# Designing an antibody Fv against the RRM domain of modulo

The target is an RNA recognition motif (RRM) domain of modulo, a DNA-binding protein from Drosophila melanogaster.

Target sequence: RTVVVGLIGPNITKDDLKTFFEKVAPVEAVTISSNRLMPRAFVRLASVDDIPKALKLHSTELFSRFITVRRISQ

The site is built largely from strands, which contribute G6, S59 to E61 and R65 to R70. Loops add L7, L37 to P39, H58 and S64, and a helix supplies L55 and K56. The binder is an antibody Fv.

Starting sequences: VH: QVQLVQSGAEVKKPGASVKVSCKASGYTFTEYFMNWVRQAPGQGLEWMGEISFYDGVAYYDEKFQGRVTMTRDTSISTAYMELSRLRSDDTAVYYCARFPAASNNGLDYWGQGTTVTVSS VL: DIQMTQSPSFLSASVGDRVTITCRASQSVYSNVAWYQQKPEKAPKRLIYKASNLQSGVPSRFSGSGSGTEFTLTISSLQPEDFATYYCQQSFGSSKTFGQGTKLEIK

In silico complex, binder last:
Amino acid sequence: RTVVVGLIGPNITKDDLKTFFEKVAPVEAVTISSNRLMPRAFVRLASVDDIPKALKLHSTELFSRFITVRRISQ
Amino acid sequence: QVQLVQSGAEVKKPGASVKVSCKASGYTFTEYFMNWVRQAPGQGLEWMGEISFYDGVAYYDEKFQGRVTMTRDTSISTAYMELSRLRSDDTAVYYCARFPAASNNGLDYWGQGTTVTVSS
Amino acid sequence: DIQMTQSPSFLSASVGDRVTITCRASQSVYSNVAWYQQKPEKAPKRLIYKASNLQSGVPSRFSGSGSGTEFTLTISSLQPEDFATYYCQQSFGSSKTFGQGTKLEIK
């Protein structure tokens, strides 16, 4: 029930991501990678049934960047 | 300088598949989505879908879901669009065009187009 | 999917005229609209991005405005080379849908 979020900006916070994804589904946890050159985030949803809703945020704008969203097993 | 160079024209029979390539150069492609847009003769622009060069995630317009596959090969900076189970109304010019992830929106550079003709 | 409806579908005008093309979104897309010019047998060219920003190299007679659901492309003094079809596109949603186009003919 986790999605991987790419192309995020270097200064984005866990709260920013939680707020953004909660527009479509309840968020259980957010983890942001320590790799500043290729930053990515892991957004854990409350239910696996919410994965399709989170994937609809793919290629939408978060703080002036169009982000990617994919299933963690991809 | 940014260039998108597409593969050549194709003639196909109904039921076949076509795979169009789009080779990108002159930019850091991992910060861009490659979009595919088609235009039937005398008709408007129709968005088909896109693929991120960053992680290879593709997203398709619902009209093409189940018939289209978009892929990329980062080692040769090339995106591909494959359309299966072709019908005569798939006759069109197919364009690749890039969409930047940062700041501005829209399709800033386009390939030259690839004519696909589907006829029996 | 977010629908983009352009008007008019066809426009005939004289050199020197001011022309306006409108595009309406079926829901708010904020400022996520781009405008394109397409000449016959050619790939489209982006004119405007984020509703009102002029693409580098595009003549200043082109301008865009609007936000939310209503957007306009304006050519302040029409030139012979502006004969083309014009399209709007929204990028707010994951699908990046186009308007149906406006064919501009010069009298």

Binder residues carry the prefix H: for the heavy chain or L: for the light chain, and target residues have no prefix. Numbering is sequential along each chain and follows no antibody scheme. All structures and binding effects described here are computed, not measured.

In the starting model, H:F33 lies against L7, S59, F66 and T68, while H:F99 also meets F66. Salt bridges join H:E31 to R65 and L:K50 to E61. Each mutant is made from, and compared with, the best design so far, called the parent.

## H:E50H + H:N105G

The mutant H:E50H + H:N105G comes out far ahead in the prediction and becomes the parent. In CDR-H2, glutamate's hydrogen bond to S59 gives way to one between histidine and H58. In CDR-H3, glycine gives up most of asparagine's contact with F66. Meanwhile H:V57 reaches T68 and H:A101 reaches L7, suggesting that the heavy chain settles closer to the target. Neither change can be credited separately.

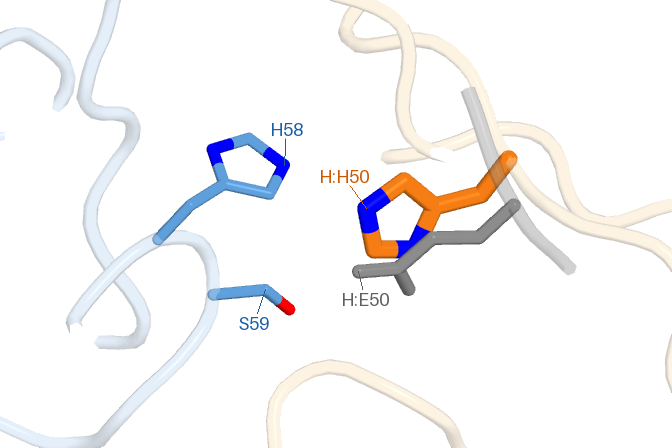
H:E50H beside target H58 and S59, with the old side chain in gray, the new one in orange and target residues in blue. Only one of the repeated predictions is pictured each time, with dashes for its possible hydrogen bonds; the discussion ignores those that don't recur across predictions.

## L:F92D

L:F92D ranks higher and is carried forward. This CDR-L3 position only grazes T60 with either side chain, and H:Y54 loses its contact with G6 and a hydrogen bond to the P39 backbone. The contacts therefore do not explain the gain, although aspartate may suit a lightly engaged position better than a hydrophobic ring.

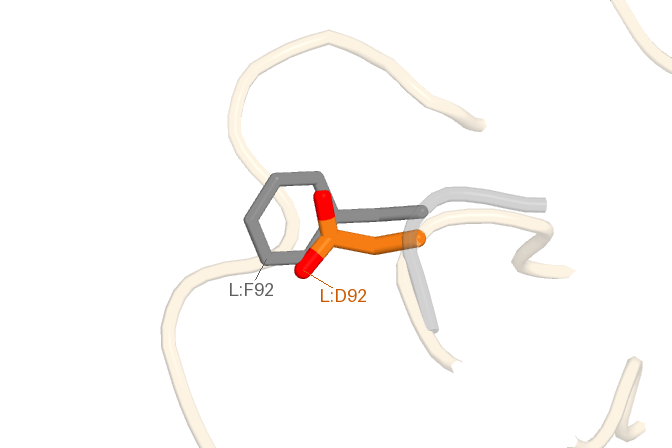
L:F92D, with no target residue near enough to be drawn.

## H:F33W

H:F33W underperforms severely in silico. The parent's CDR-H1 phenylalanine fits among L7, S59, F66 and T68, whereas the mutant cannot be placed reliably on the target. The larger indole probably overfills this space.

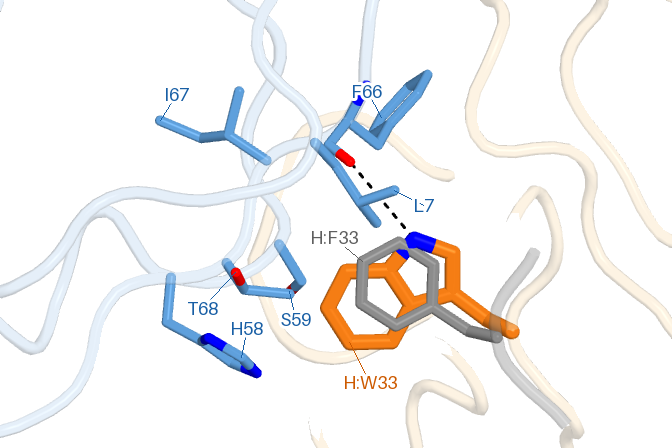
H:F33W among target L7, S59, F66 and T68.

## H:Y54F + H:S103N + L:S94D

Together, H:Y54F + H:S103N + L:S94D rank far lower. H:F54 in CDR-H2 adds G6 and R40 to its contacts with L7 and M38, and H:N103 in CDR-H3 forms a backbone hydrogen bond with S64. In CDR-L3, however, L:D94 loses serine's hydrogen bonds to the backbone of K56 and H58. H:E31 also leaves L7, and H:Y59 leaves H58. Aspartate cannot donate a hydrogen bond as a hydroxyl does, which may contribute to the decline.

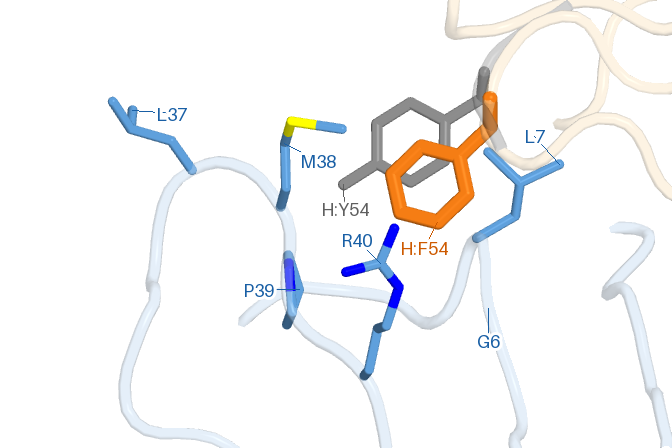
H:Y54F near target G6, L7, M38 and R40.

## H:S52V

The CDR-H2 change H:S52V is expected to hurt. Valine rests against T68, which serine only brushes, but H:D55 and H:V57 both lose their packing there, and H:E31 loses L7. New hydrogen bonds from H:S103 to S64 and from L:N32 to E61 do not compensate. The added bulk seems to displace useful neighbours.

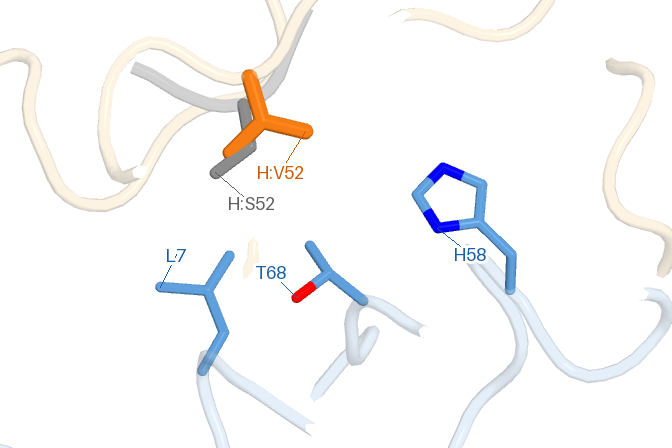
H:S52V with target L7, H58 and T68.

## H:V57H + L:D92S

H:V57H + L:D92S comes out behind in the prediction. Histidine in CDR-H2 keeps valine's contacts with H58 and R70 and bonds to the V69 backbone, but no longer covers T68. L:S92, like aspartate, hardly meets T60. Further hydrogen bonds appear, from H:Y54 to P39 and from L:N32 to E61, so the lost packing or the lost charge may outweigh these polar gains.

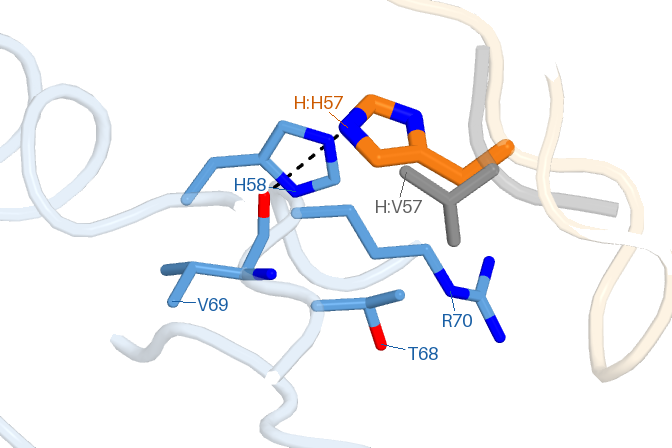
H:V57H with target H58, T68, V69 and R70.

## H:V57T + L:S94Y

With H:V57T + L:S94Y, the design ranks far lower. Threonine retains H58 but loses T68 and R70, despite resembling valine in shape. Tyrosine leans on K56 and forfeits serine's hydrogen bonds to the target backbone. Either loss could be responsible, and new contacts from H:H50 to H58 and from H:Y59 to L55 and V69 do not offset them.

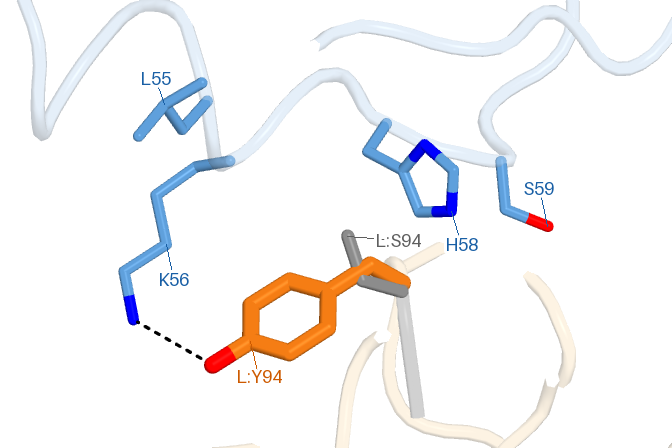
L:S94Y beside target L55, K56, H58 and S59.

## H:G105W

H:G105W falls far behind in the prediction. The parent's glycine has no steady contact with the target, yet tryptophan here leaves no dependable model of the complex. A large ring may crowd the region around F66 or distort CDR-H3.

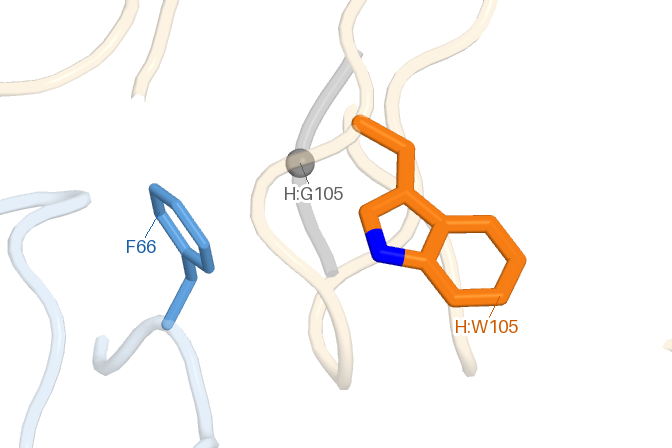
H:G105W near target F66.

## L:S94T

L:S94T ranks about level with the parent and is not adopted. Threonine preserves both the hydrogen bonds to the K56 and H58 backbone and the contact with H58. A small hydroxyl-bearing residue appears to be what matters, with room for an extra methyl group.

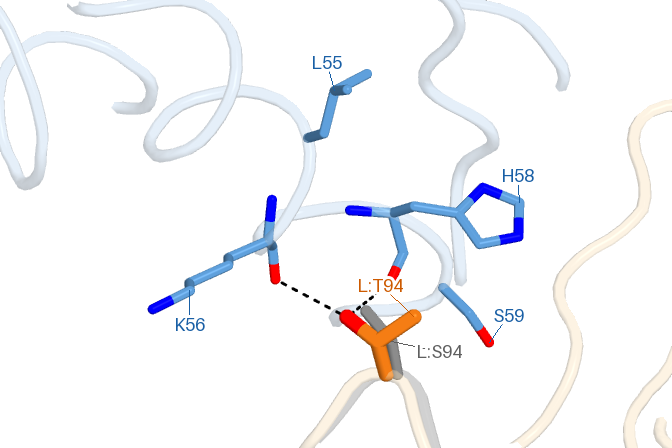
L:S94T beside target L55, K56, H58 and S59.

## H:V57S

On its own, H:V57S is expected to hurt greatly. Valine spans H58, T68 and R70, while serine holds only R70. H:Y54 regains G6 and P39 and H:D55 meets R70, but H:E31 loses L7. Because this mutant isolates the position, it gives the clearest evidence that valine's compact nonpolar surface matters.

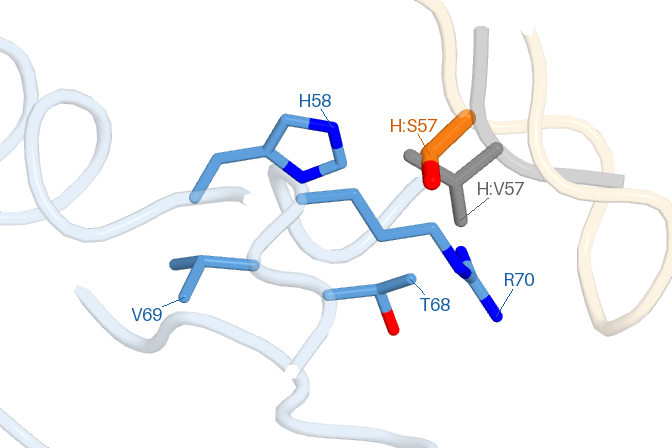
H:V57S with target H58, T68, V69 and R70.

## L:S91G + L:S94F + L:K96S

The CDR-L3 mutant L:S91G + L:S94F + L:K96S underperforms by a wide margin in silico, and its placement is uncertain. In the parent, L:S91 only skims S59 and F66, but L:S94 bonds to the K56 and H58 backbone, and L:K96 to both the side chain and backbone of S59. Removing these donors together plausibly releases the loop from the target.

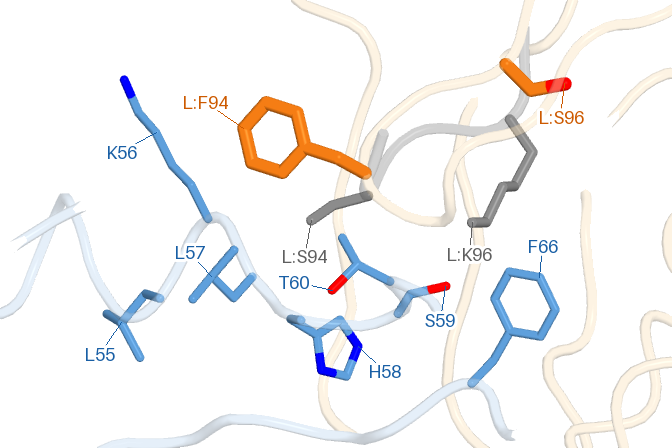
L:S94F + L:K96S alongside target L55 to T60 and F66.

## H:F29S + H:A102T + L:G93I

H:F29S + H:A102T + L:G93I outperforms the parent in silico, and all three changes are kept. In CDR-H3, threonine lies against R65, which alanine scarcely reaches. H:S29 in CDR-H1 has no steady target contact, and L:I93 in CDR-L3 stays at the fringe of S59 and T60, as their predecessors do. The R65 contact is the visible candidate, but effects on loop shape from the other changes cannot be excluded.

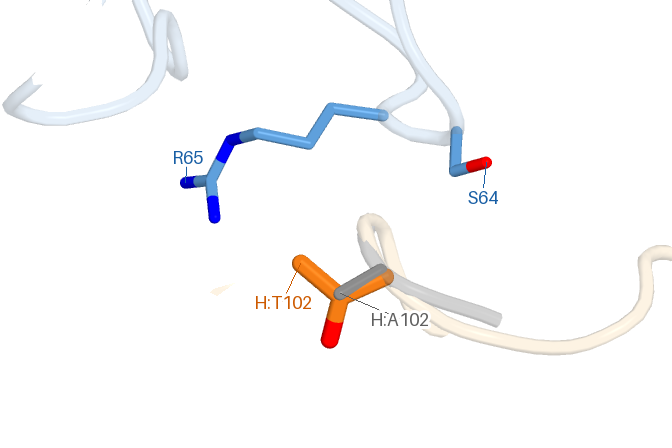
H:A102T next to target S64 and R65.

## H:H50E + H:F99H + L:S95P

The combination H:H50E + H:F99H + L:S95P ranks far lower. The restored glutamate bonds to S59 in place of H58, H:H99 still meets F66, and L:P95, like the serine it replaces, has no steady contact. H:V57 gains a backbone hydrogen bond to H58 and H:Y59 reaches L55 and K56, while L:S94 stops resting on H58. H:V57 also loses T68 and H:A101 loses L7, the same contacts that arrive with H:E50H + H:N105G. This suggests, without proving, that H:H50 helps seat the heavy chain.

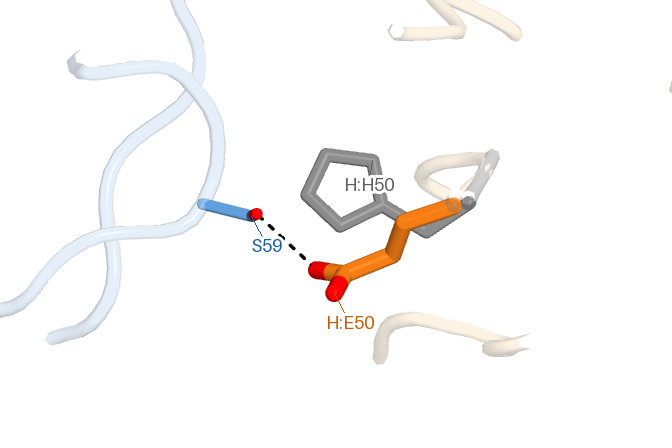
H:H50E near target S59, with the old binder laid onto the new pose.

## H:F99I + H:A101W + H:S103E

Altering CDR-H3 with H:F99I + H:A101W + H:S103E puts the design far behind in the prediction, with no trustworthy binding geometry. In the parent, H:F99 lies against F66, H:A101 touches L7 and pairs its backbone with that of F66, and H:S103 is marginal. Tryptophan may be too large for such close backbone pairing, although the other changes could also contribute.

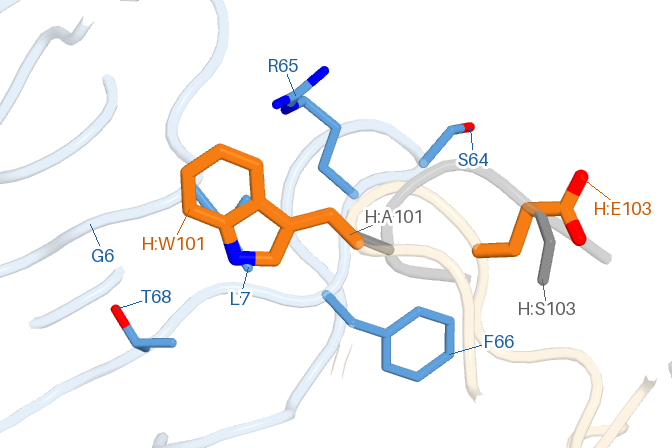
H:A101W + H:S103E near target L7, S64, R65 and F66, with the mutant laid onto the parent's pose.

## H:S103T + L:N32Q

H:S103T + L:N32Q leaves the ranking essentially unchanged, so the parent stays. The longer glutamine in CDR-L1 forms a hydrogen bond with E61, while threonine drops serine's faint contact with F66. The new bond may add little because E61 already pairs with L:K50, or the two changes may cancel.

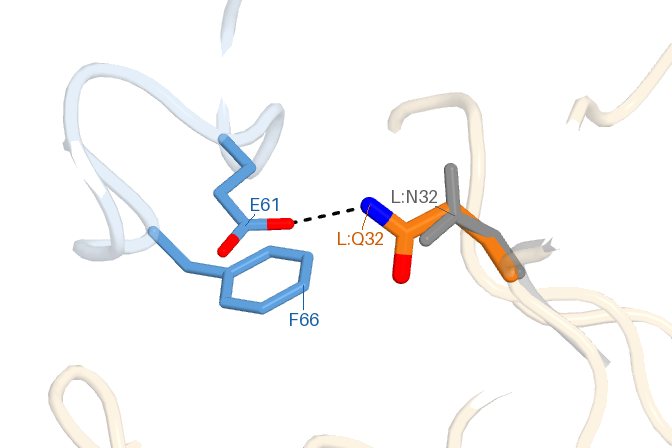
L:N32Q with target E61 and F66.

## H:Y54W + H:V57Y + L:S91W

The mutant H:Y54W + H:V57Y + L:S91W underperforms heavily in silico. H:W54 spreads beyond L7 and M38 to G6, P39 and R40, L:W91 reaches F66, and H:D55 forms a salt bridge with R70. Yet both H:Y57 and H:D55 lose their packing against T68. Broader aromatic contact apparently cannot replace a close fit over this strand.

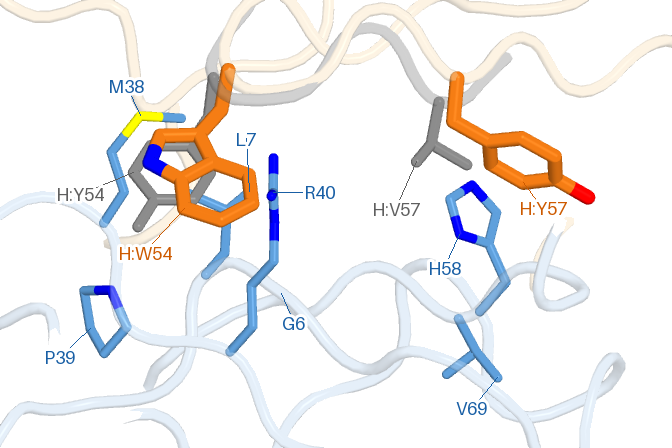
H:Y54W + H:V57Y near target L7, M38, P39, H58 and V69.

## H:F99Q

H:F99Q ranks lower than the parent. Phenylalanine in CDR-H3 sits against F66, whereas glutamine makes only glancing contact. A flexible polar amide is probably a poorer partner for the target's aromatic ring.

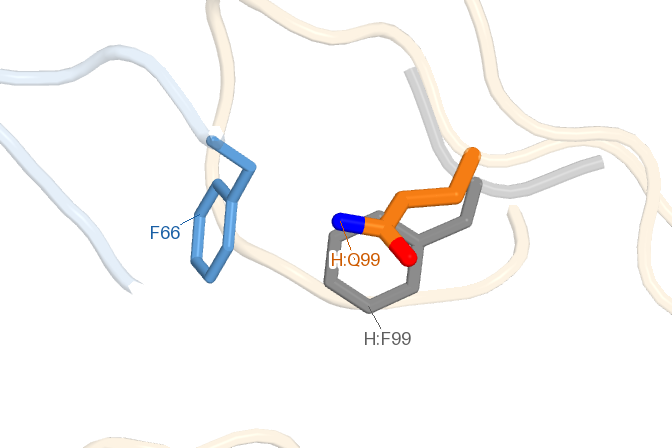
H:F99Q beside target F66.

## H:F33L + H:Y54W + L:K50H

H:F33L + H:Y54W + L:K50H is expected to hurt severely and yields no reliable complex. The changes remove the central ring that meets L7, S59, F66 and T68, enlarge the residue facing L7 and M38, and replace the CDR-L2 lysine that pairs with E61. Any of these could be costly, and their effects cannot be separated.

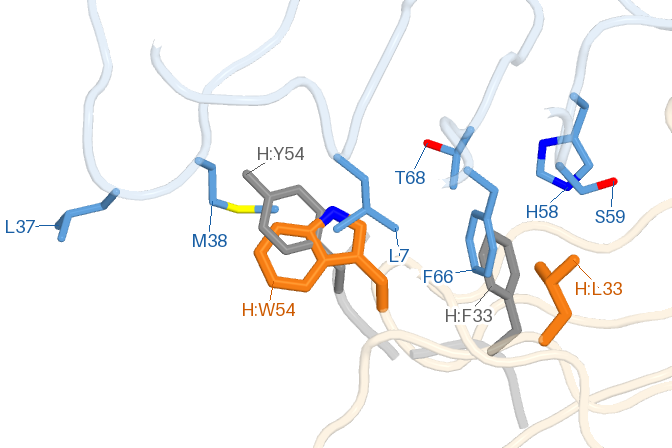
H:F33L + H:Y54W among target L7, M38, S59, F66 and T68.

## The resulting design

The best design carries H:F29S + H:E50H + H:A102T + H:N105G + L:F92D + L:G93I. It ranks far higher than the starting Fv, and its interface is predicted with confidence.

Final sequences: VH: QVQLVQSGAEVKKPGASVKVSCKASGYTSTEYFMNWVRQAPGQGLEWMGHISFYDGVAYYDEKFQGRVTMTRDTSISTAYMELSRLRSDDTAVYYCARFPATSNGGLDYWGQGTTVTVSS VL: DIQMTQSPSFLSASVGDRVTITCRASQSVYSNVAWYQQKPEKAPKRLIYKASNLQSGVPSRFSGSGSGTEFTLTISSLQPEDFATYYCQQSDISSKTFGQGTKLEIK

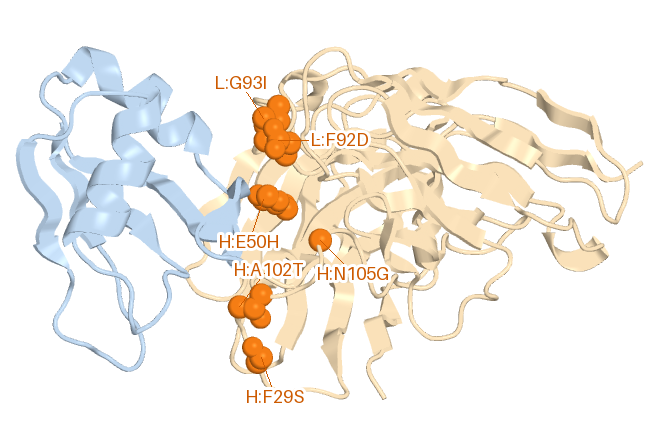
The whole final complex, with the target in pale blue, the binder in pale orange and side chains that differ from the start as orange spheres.

## What the predictions favor

The modelled interface centres on L7, F66 and T68, where the predictions favor nonpolar side chains of closely matched size. Single changes support phenylalanine at H:33 and H:99 and valine at H:57. Every mutant seen to lose the contact between H:57 and T68 ranks lower, even when it gains contacts elsewhere. H:Y54 extends this patch to M38, and the small H:A101 pairs with the backbone of F66.

Around that centre, the favored contacts are mostly polar. Serine or threonine at L:94 bonds to the K56 and H58 backbone, histidine at H:50 to H58, lysine at L:96 to S59, and aspartate at H:55 to T68. H:E31 and L:K50 complement the charges of R65 and E61, and H:T102 adds packing against R65. Apart from L:94, these preferences rest on combined changes or on modelled contacts alone. At the peripheral L:92, aspartate is preferred to phenylalanine.

The predictions disfavor tryptophan at H:33 or H:105, valine at H:52, and polar replacements for H:V57 or H:F99. Combinations that remove the small hydroxyl residue at L:94 also fare poorly. Extra bulk or new hydrogen bonds are not expected to help when they come at the cost of the fit over T68 and F66.